# An antibody Fv against a helical face of Csn3

A lone tryptophan stands out among the lysines on one largely helical face of Csn3, subunit 3 of the COP9 signalosome of *Dictyostelium discoideum*. That face was the target of an antibody Fv, varied here by a script, with each variant built on the best design so far, the template. All structures and outcomes were predictions from modelled interfaces, not measurements.

Target sequence: AFKKYKKAIEAFKFVITAPASALSAITVEAYKKYLIVYLIQFGSVQHFPKCTPAVVQRNIKSHCKPYTEFVQSFSNGNINDIMNKASSGAEFFQKDSNWGLVKLSIKSTYRRNIKKLTQTFMTLSINDIAEKVSLPKAKAEQFVLKMIEEGEIFATINQKDGMVTFDECFE

Starting Fv: VH: EVQLVQSGAEVKKPGESLKISCKGSGYSFTDYWLGWVRQMPGKGLDWIGIIYPGDSDTYYSPSFQGQVTMSVDKSITTAYLQWNSLKASDTAMYYCAREDFFDYGAFDIWGQGTLVTVSS VL: DIQMTQSPSSLSASVGDRVTITCRASQGISSYLAWYQQKPEKAPKSLIYAASSLQSGVPSRFSGSGSGTDFTLTISSLQPEDFATYYCQQYNSYPLTFGQGTKLEIK

Predicted structure:
Amino acid sequence: AFKKYKKAIEAFKFVITAPASALSAITVEAYKKYLIVYLIQFGSVQHFPKCTPAVVQRNIKSHCKPYTEFVQSFSNGNINDIMNKASSGAEFFQKDSNWGLVKLSIKSTYRRNIKKLTQTFMTLSINDIAEKVSLPKAKAEQFVLKMIEEGEIFATINQKDGMVTFDECFE
Amino acid sequence: EVQLVQSGAEVKKPGESLKISCKGSGYSFTDYWLGWVRQMPGKGLDWIGIIYPGDSDTYYSPSFQGQVTMSVDKSITTAYLQWNSLKASDTAMYYCAREDFFDYGAFDIWGQGTLVTVSS
Amino acid sequence: DIQMTQSPSSLSASVGDRVTITCRASQGISSYLAWYQQKPEKAPKSLIYAASSLQSGVPSRFSGSGSGTDFTLTISSLQPEDFATYYCQQYNSYPLTFGQGTKLEIK
Repeated sequence: AFKKYKKAIEAFKFVITAPASALSAITVEAYKKYLIVYLIQFGSVQHFPKCTPAVVQRNIKSHCKPYTEFVQSFSNGNINDIMNKASSGAEFFQKDSNWGLVKLSIKSTYRRNIKKLTQTFMTLSINDIAEKVSLPKAKAEQFVLKMIEEGEIFATINQKDGMVTFDECFE
Repeated sequence: EVQLVQSGAEVKKPGESLKISCKGSGYSFTDYWLGWVRQMPGKGLDWIGIIYPGDSDTYYSPSFQGQVTMSVDKSITTAYLQWNSLKASDTAMYYCAREDFFDYGAFDIWGQGTLVTVSS
Repeated sequence: DIQMTQSPSSLSASVGDRVTITCRASQGISSYLAWYQQKPEKAPKSLIYAASSLQSGVPSRFSGSGSGTDFTLTISSLQPEDFATYYCQQYNSYPLTFGQGTKLEIK
């Protein structure tokens, strides 16, 4: 996996776990970014870093409700539920300047789901991929082409019939 | 309030260059695909293409590939549609439109349009 | 390319009428279809996305249905402000394509 965000996560953890007698605005801001960036990096949810102070744990969710609901949808729902939670929180994410991170977390989920298909099937049409990951055909094709270009998956697309053959890389 | 505000009408001669603009406001400009749509006088709607202001990634309709250039200046939240050499057949209304939040390809917000007239 | 064919090309109706406009895709597009309203000299306005989902702020008299290749826009009780041209658009495949339009006129 790409380790692009590990340093950022450690910095956010440092802020969140700092000894505290009360919840600070800096901690709230760090927690918002932590939740989304952790999801991007690992594809899973870890609500609290180890050693998070009790005062933070008790009080922070009410300040970060759109964020906690959004990341929870990855554990408890399908892609449609994730999109609904993103949409319902959009005003808050945009006001916090975190909308780009939210969209990246959704994009990373599509990429992980497509990659899982390459591990299960030898060949699929673009239509099949699109249906399985709940995207329009055009958008599914964009993801597949981008993932091939970046070396994330190894595949060949037959443009005439839209069939994608997944190759295994042994190098 | 989310808005796309386009530049004013243009009257040009064949062979001239032109760059029309579409300014987005009230939303995170770099986080939504932005499309261009042509409407020839008395006719329907033709998709020109889409551009992602975040990284300038583009997809053109085959009918328009090589005919126009889409670009953005994200520092002023503005997208552009540009011709190097206009033809009389380029006479049309040109709309910019924002893709929905889901990046699926439906357009939820439209600019007011820019009328381009190309005649001798 | 996926061709989108609307029926009828034009339609005359009275205030209060129930109006149905159809749109047919040359290939399956799942539910990736939008409907737009365009009044003379104005930009298109989004009405419906995902075949049946009503855009925010659009009156509930508008509804959409269908999947695959056959889609319908229905106006349950026509109002004076509904006289316009209506376009369907598929967004399943590039290039994105629009129907030729249905002009709804006062009878």

Numbering is sequential along each chain and follows no antibody scheme.

In the starting model, heavy Asp31, Tyr32 and Phe101 gathered around target Trp99, Gly100 and Lys103. Heavy Glu99 and Asp103 formed salt bridges with target Lys139 and Lys103, respectively, while the light chain lay along the target between Leu135 and Gln142.

## Heavy CDR1 and light CDR3

The first variant, heavy p.Tyr32Phe and p.Glu99Tyr with light p.Ser93Leu, came out far behind in the prediction. Heavy Tyr32 had rested against target Trp99, heavy Glu99 had paired with target Lys139, and light Ser93 had grazed target Lys137 and Ala138. The altered Fv could not be placed reliably, so there were no new contacts to explain the loss.

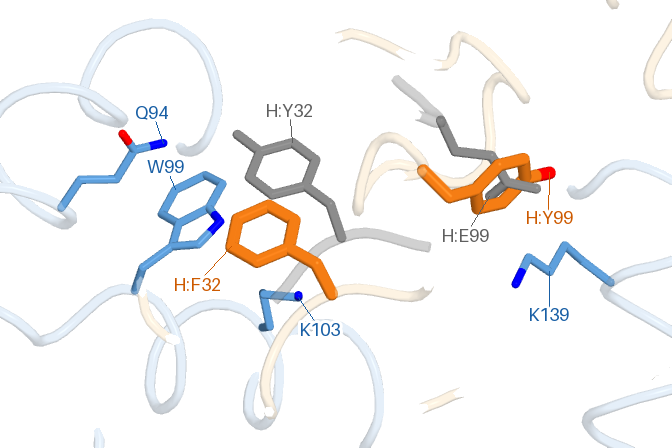
Heavy p.Tyr32Phe and p.Glu99Tyr, with old side chains in gray, new ones in orange, and target Gln94, Trp99, Lys103 and Lys139 in blue. Only one of the repeated predictions is pictured each time, with dashes for its possible hydrogen bonds; a bond that most other predictions lack is treated as absent in the text.

Heavy p.Trp33Glu with light p.Asn92Tyr and p.Ser93Trp probably underperformed in silico. Heavy Glu33 turned a marginal contact with target Lys139 into a salt bridge. Light Tyr92 kept the backbone pairing with target Lys137 and Ala138 and hydrogen-bonded to target Asn127, while light Trp93 lay against target Lys137, Ala138 and Glu141. However, the additional bond from light Asn92 to the target backbone disappeared, as did the bridge from heavy Asp103 to target Lys103. Those losses may have outweighed the gains.

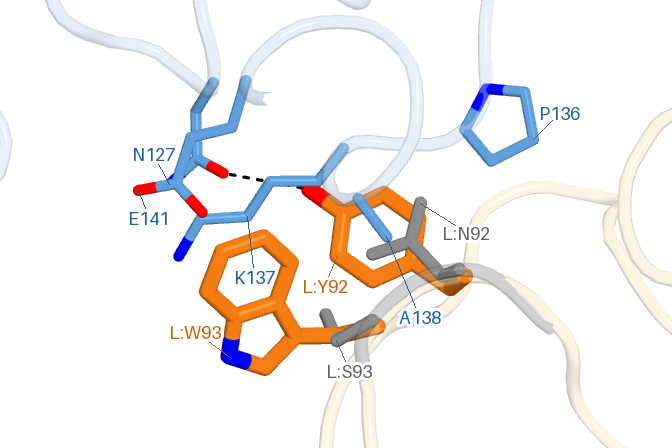
Light p.Asn92Tyr and p.Ser93Trp beside target Asn127, Lys137, Ala138 and Glu141.

## Heavy CDR3 and its neighbours

With heavy p.Asp100Thr, p.Ala106Tyr and p.Ile109Tyr, the modelled interface improved, and this variant became the template. None of these positions held a steady target contact before or after. The new side chains might have supported the shape of the loop, but the contacts did not explain the gain, and no single substitution could be credited.

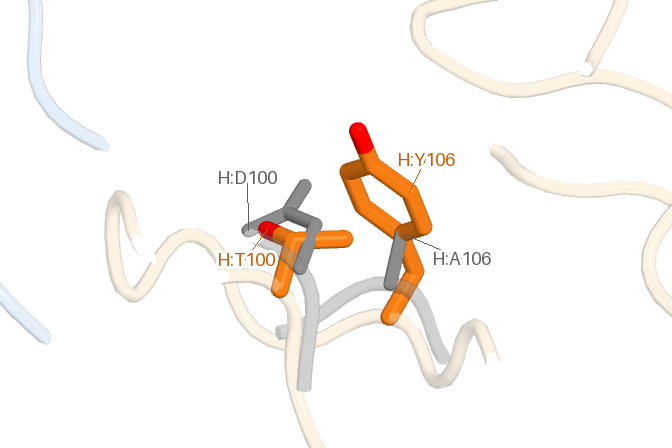
Heavy p.Asp100Thr and p.Ala106Tyr, with no target residue near enough to draw.

Heavy p.Trp33Gln, p.Tyr52Ser and p.Gly105Trp were together expected to reduce affinity sharply. Where heavy Gly105 had only brushed target Lys139, the tryptophan pressed against target Ile79, Met83, Pro136 and Lys139. The smaller residues at heavy 33 and 52 gave up faint contacts with target lysines. The Fv shifted, losing the hydrogen bond from heavy Tyr32 to target Trp99 and the bridge from heavy Asp57 to target Lys146, although heavy Asp55 picked up that lysine. The added bulk may have gained local packing at the cost of the overall fit.

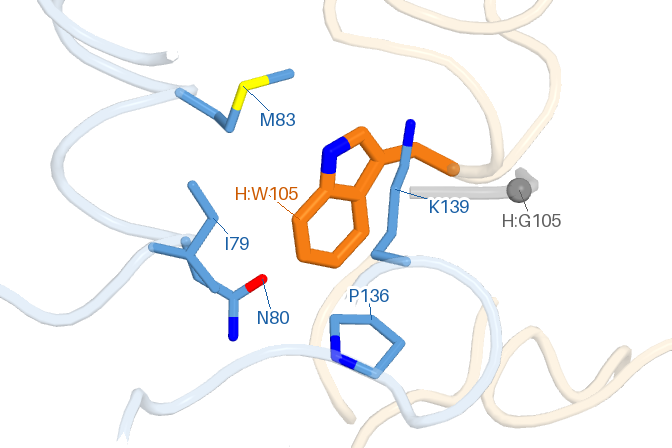
Heavy p.Gly105Trp among target Ile79, Met83, Pro136 and Lys139, with the old binder laid onto the new pose.

The combination of heavy p.Tyr32Val and p.Phe102Gly with light p.Tyr32Leu underperformed badly in silico. In the template, heavy Tyr32 had bonded to target Trp99, heavy Phe102 had covered the hydrophobic patch of target Met83, Ala86 and Ile106, and light Tyr32 had lain over target Leu135 and Pro136. No trustworthy pose emerged without these rings, plausibly because the smaller replacements buried too little surface.

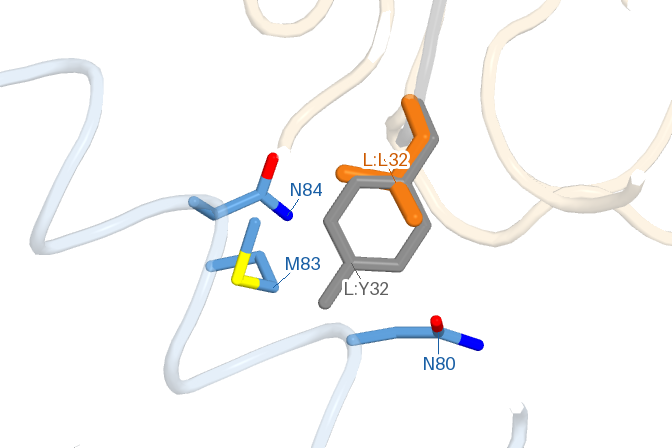
Light p.Tyr32Leu with target Asn80, Met83 and Asn84, the old binder superposed on the new pose.

After heavy p.Thr100Asp and p.Asp103Asn, the modelled interface deteriorated markedly. Heavy Asp103 had made a salt bridge to target Lys103 and, through its backbone, a hydrogen bond to target Lys139. Asparagine, similar in size but neutral, kept neither, and heavy Phe101 lost its packing against target Trp99 and Val102. Heavy 100 still made no steady contact, so the missing charge at heavy 103 seemed the likelier cause.

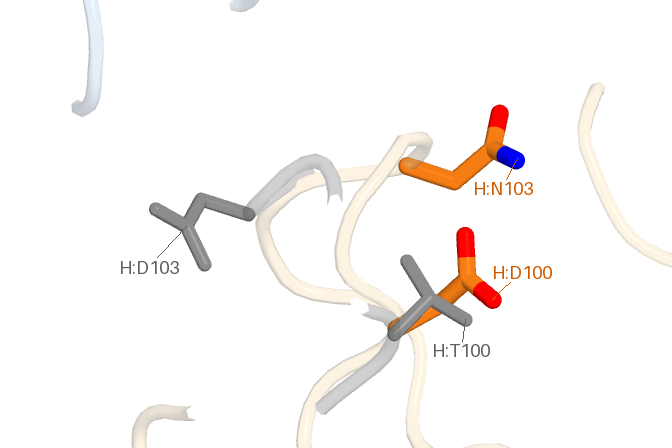
Heavy p.Asp103Asn and p.Thr100Asp, with the old binder laid onto the new pose and no target residue in range.

Heavy p.Glu99Leu and p.Thr100Asp with light p.Leu96Tyr came out ahead in the prediction and were carried forward. Heavy Leu99 gave up the salt bridge to target Lys139, light Tyr96 merely skimmed that lysine, and the restored heavy Asp100 had no steady partner on the target. These contacts did not account for the improvement, but they suggested that the bridge was dispensable in this setting.

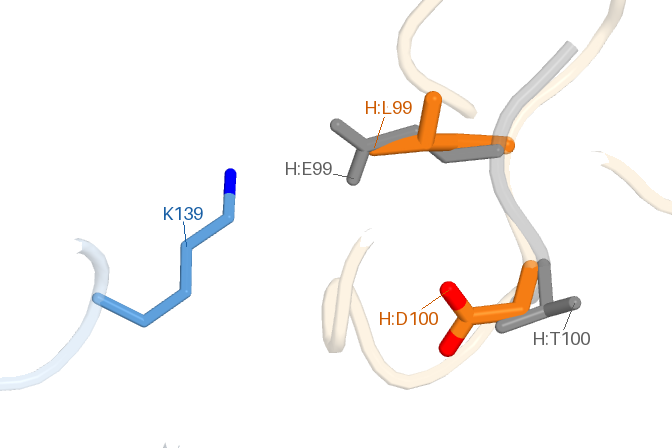
Heavy p.Glu99Leu and p.Thr100Asp, shown with target Lys139.

Pairing heavy p.Asp100Thr with light p.Tyr96Leu was expected to reduce affinity greatly. Heavy Thr100 just reached target Met83, and light Leu96 lost the faint contact with target Lys139. The pose moved: heavy Asp31 traded its bonds to target Gly100 and Lys103 for contacts with target Trp99, and heavy Tyr32 lost its bond to that tryptophan. Both incoming residues had been present in the previous template alongside heavy Glu99, so their effect apparently depended on their neighbours.

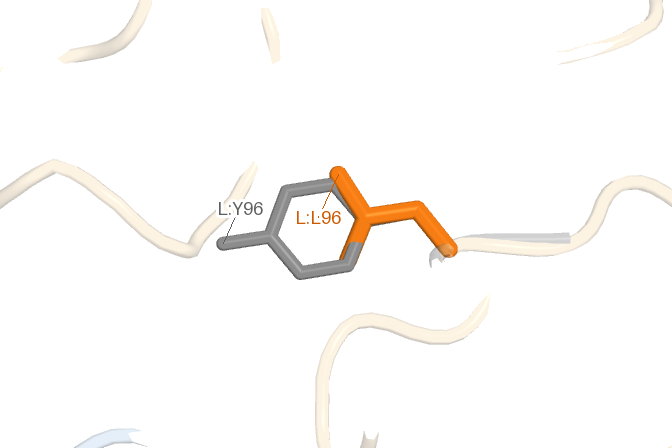
Light p.Tyr96Leu, with the old binder superposed on the new pose and no target residue close enough to draw.

## Heavy CDR1, heavy CDR2 and the base of light CDR3

On its own, heavy p.Asp31Thr fell far behind the template in the prediction. The aspartate had hydrogen-bonded to the backbone of target Gly100 while its own backbone bonded to target Lys103. With threonine, the model found no dependable placement. A branched, neutral side chain presumably could not reproduce the geometry or charge of aspartate beside this lysine-bearing helix.

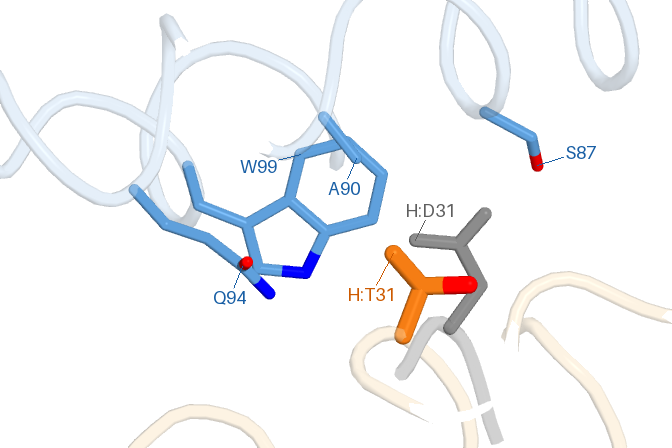
Heavy p.Asp31Thr with target Ser87, Ala90, Gln94 and Trp99, the old binder laid onto the new pose.

Heavy p.Leu34Ile with light p.Tyr96Leu left the modelled interface about level, and the template was kept. Heavy 34 had no steady target contact in either form, and light 96 lost only its glancing approach to target Lys139. Tolerance of light Leu96 here pointed to heavy Thr100, next to heavy Leu99, as the likelier trouble in the earlier pair.

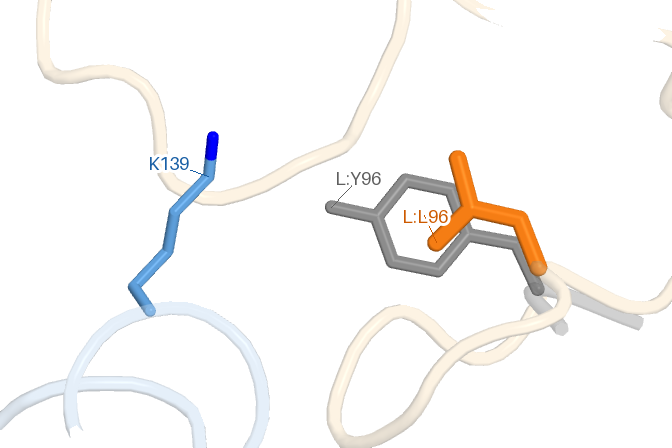
Light p.Tyr96Leu, shown with target Lys139.

Heavy p.Gly54Tyr, also combined with light p.Tyr96Leu, roughly matched the template in silico and was not adopted. The new heavy-chain ring, like the glycine before it, found no lasting target contact. Losing the light-chain ring near target Lys139 again appeared to cost little.

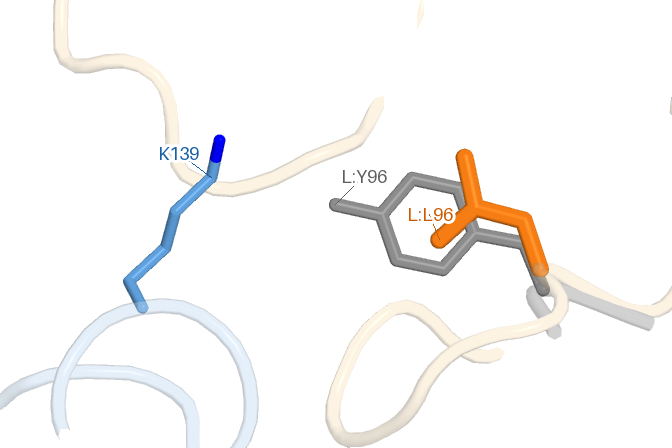
Target Lys139 and the light p.Tyr96Leu substitution.

Light p.Tyr96Asp alone was expected to enhance affinity slightly, and it entered the template. The tyrosine had grazed target Lys139, whereas the aspartate made no steady contact. Longer-range attraction to that lysine was a possible explanation, but no salt bridge was seen.

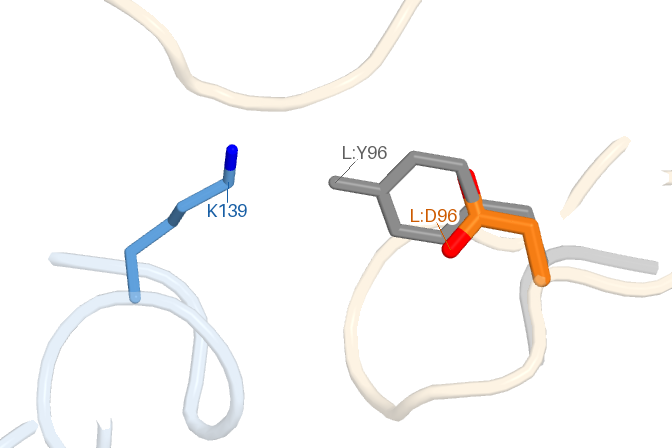
Light p.Tyr96Asp, shown with target Lys139.

## Light CDR1 and the target's proline loop

Heavy p.Asp55Glu and p.Leu99Gln with light p.Tyr32Trp came out about even in the prediction, leaving the template unchanged. The longer heavy Glu55 bridged to target Lys107 as well as Lys146, and heavy Gln99 hydrogen-bonded to target Lys139. Light Trp32 spread over target Ser134, Leu135 and Pro136 but lacked the tyrosine's bond to the target backbone. Elsewhere, contacts were both gained and lost, the losses including a bond from heavy Tyr104 to target Tyr110. The exchanges seemed to cancel.

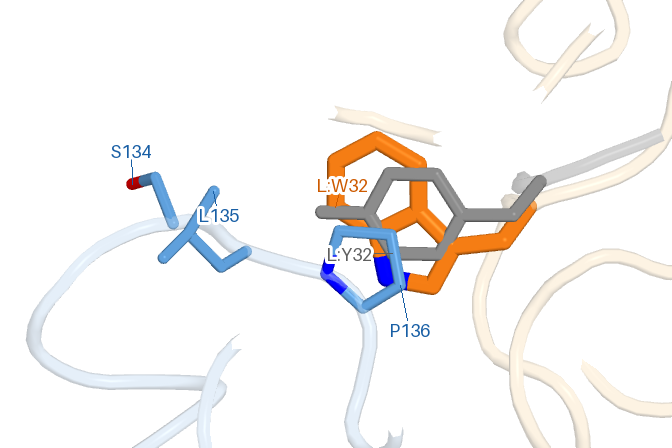
Light p.Tyr32Trp against target Ser134, Leu135 and Pro136.

With light p.Tyr32Met and p.Asn92Gln, the modelled interface deteriorated. Light Gln92 preserved the asparagine's hydrogen bonds and added packing against target Lys137. Light Met32 still touched target Leu135 and Pro136 but no longer bonded to the leucine's backbone, and heavy Asp103 lost its backbone bond to target Lys139. The tryptophan variant had lost both bonds too without falling behind, so the flat ring at light 32 may have mattered more than its hydroxyl, though neither variant isolated that position.

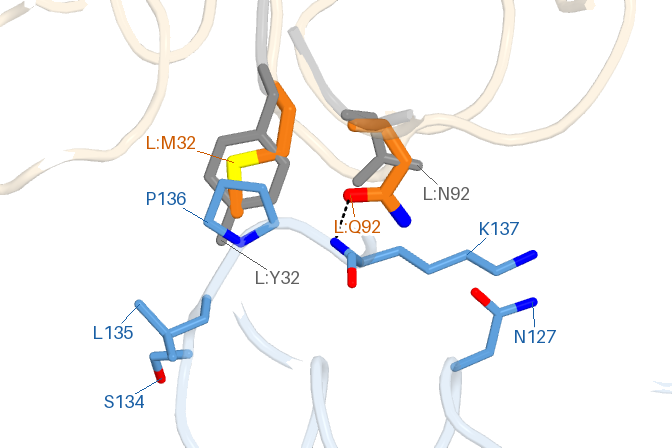
Light p.Asn92Gln and p.Tyr32Met beside target Asn127, Leu135, Pro136 and Lys137.

## The whole interface

The best design overall was the template produced by light p.Tyr96Asp, which came out far ahead of the starting Fv in the prediction. Relative to the start, it carried heavy p.Glu99Leu, p.Ala106Tyr and p.Ile109Tyr and light p.Leu96Asp. Its interface was modelled with confidence, yet none of these residues made a steady target contact, suggesting that they acted indirectly.

Final Fv: VH: EVQLVQSGAEVKKPGESLKISCKGSGYSFTDYWLGWVRQMPGKGLDWIGIIYPGDSDTYYSPSFQGQVTMSVDKSITTAYLQWNSLKASDTAMYYCARLDFFDYGYFDYWGQGTLVTVSS VL: DIQMTQSPSSLSASVGDRVTITCRASQGISSYLAWYQQKPEKAPKSLIYAASSLQSGVPSRFSGSGSGTDFTLTISSLQPEDFATYYCQQYNSYPDTFGQGTKLEIK

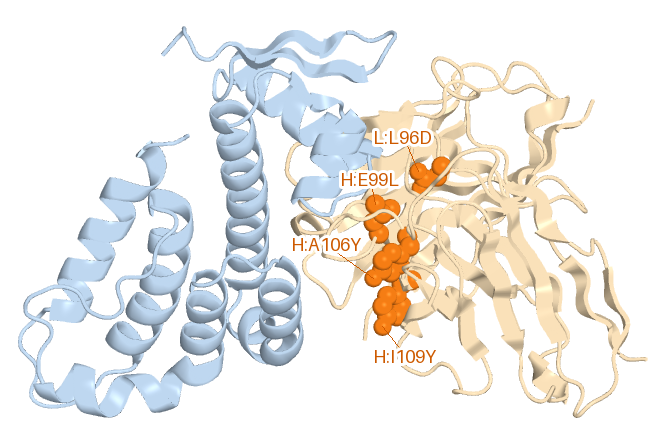
The final complex, with the target pale blue, the binder pale orange and side chains that differ from the start as orange spheres.

The predictions favored acidic side chains facing the target's lysines: aspartate at heavy 31 and 103 around target Gly100 and Lys103, and acids at heavy 55 and 57 for target Lys146. They favored aromatic rings on the less polar surfaces, with heavy Tyr32 and Phe101 at target Trp99, heavy Phe102 and Tyr104 around target Met83, and light Tyr32 over target Leu135 and Pro136. Light Asn92 supplied backbone pairing with target Lys137 and Ala138, while light Tyr94 and heavy Tyr59 met target Gln142. Behind these contacts, the preferred combination was heavy Leu99, Asp100, Tyr106 and Tyr109 with light Asp96.

The clearest substitution to avoid was threonine at heavy 31. Variants that neutralized heavy 103, removed the contacting rings, added bulk at heavy 105 or placed heavy Thr100 beside Leu99 also fell behind in the prediction, although each carried other substitutions.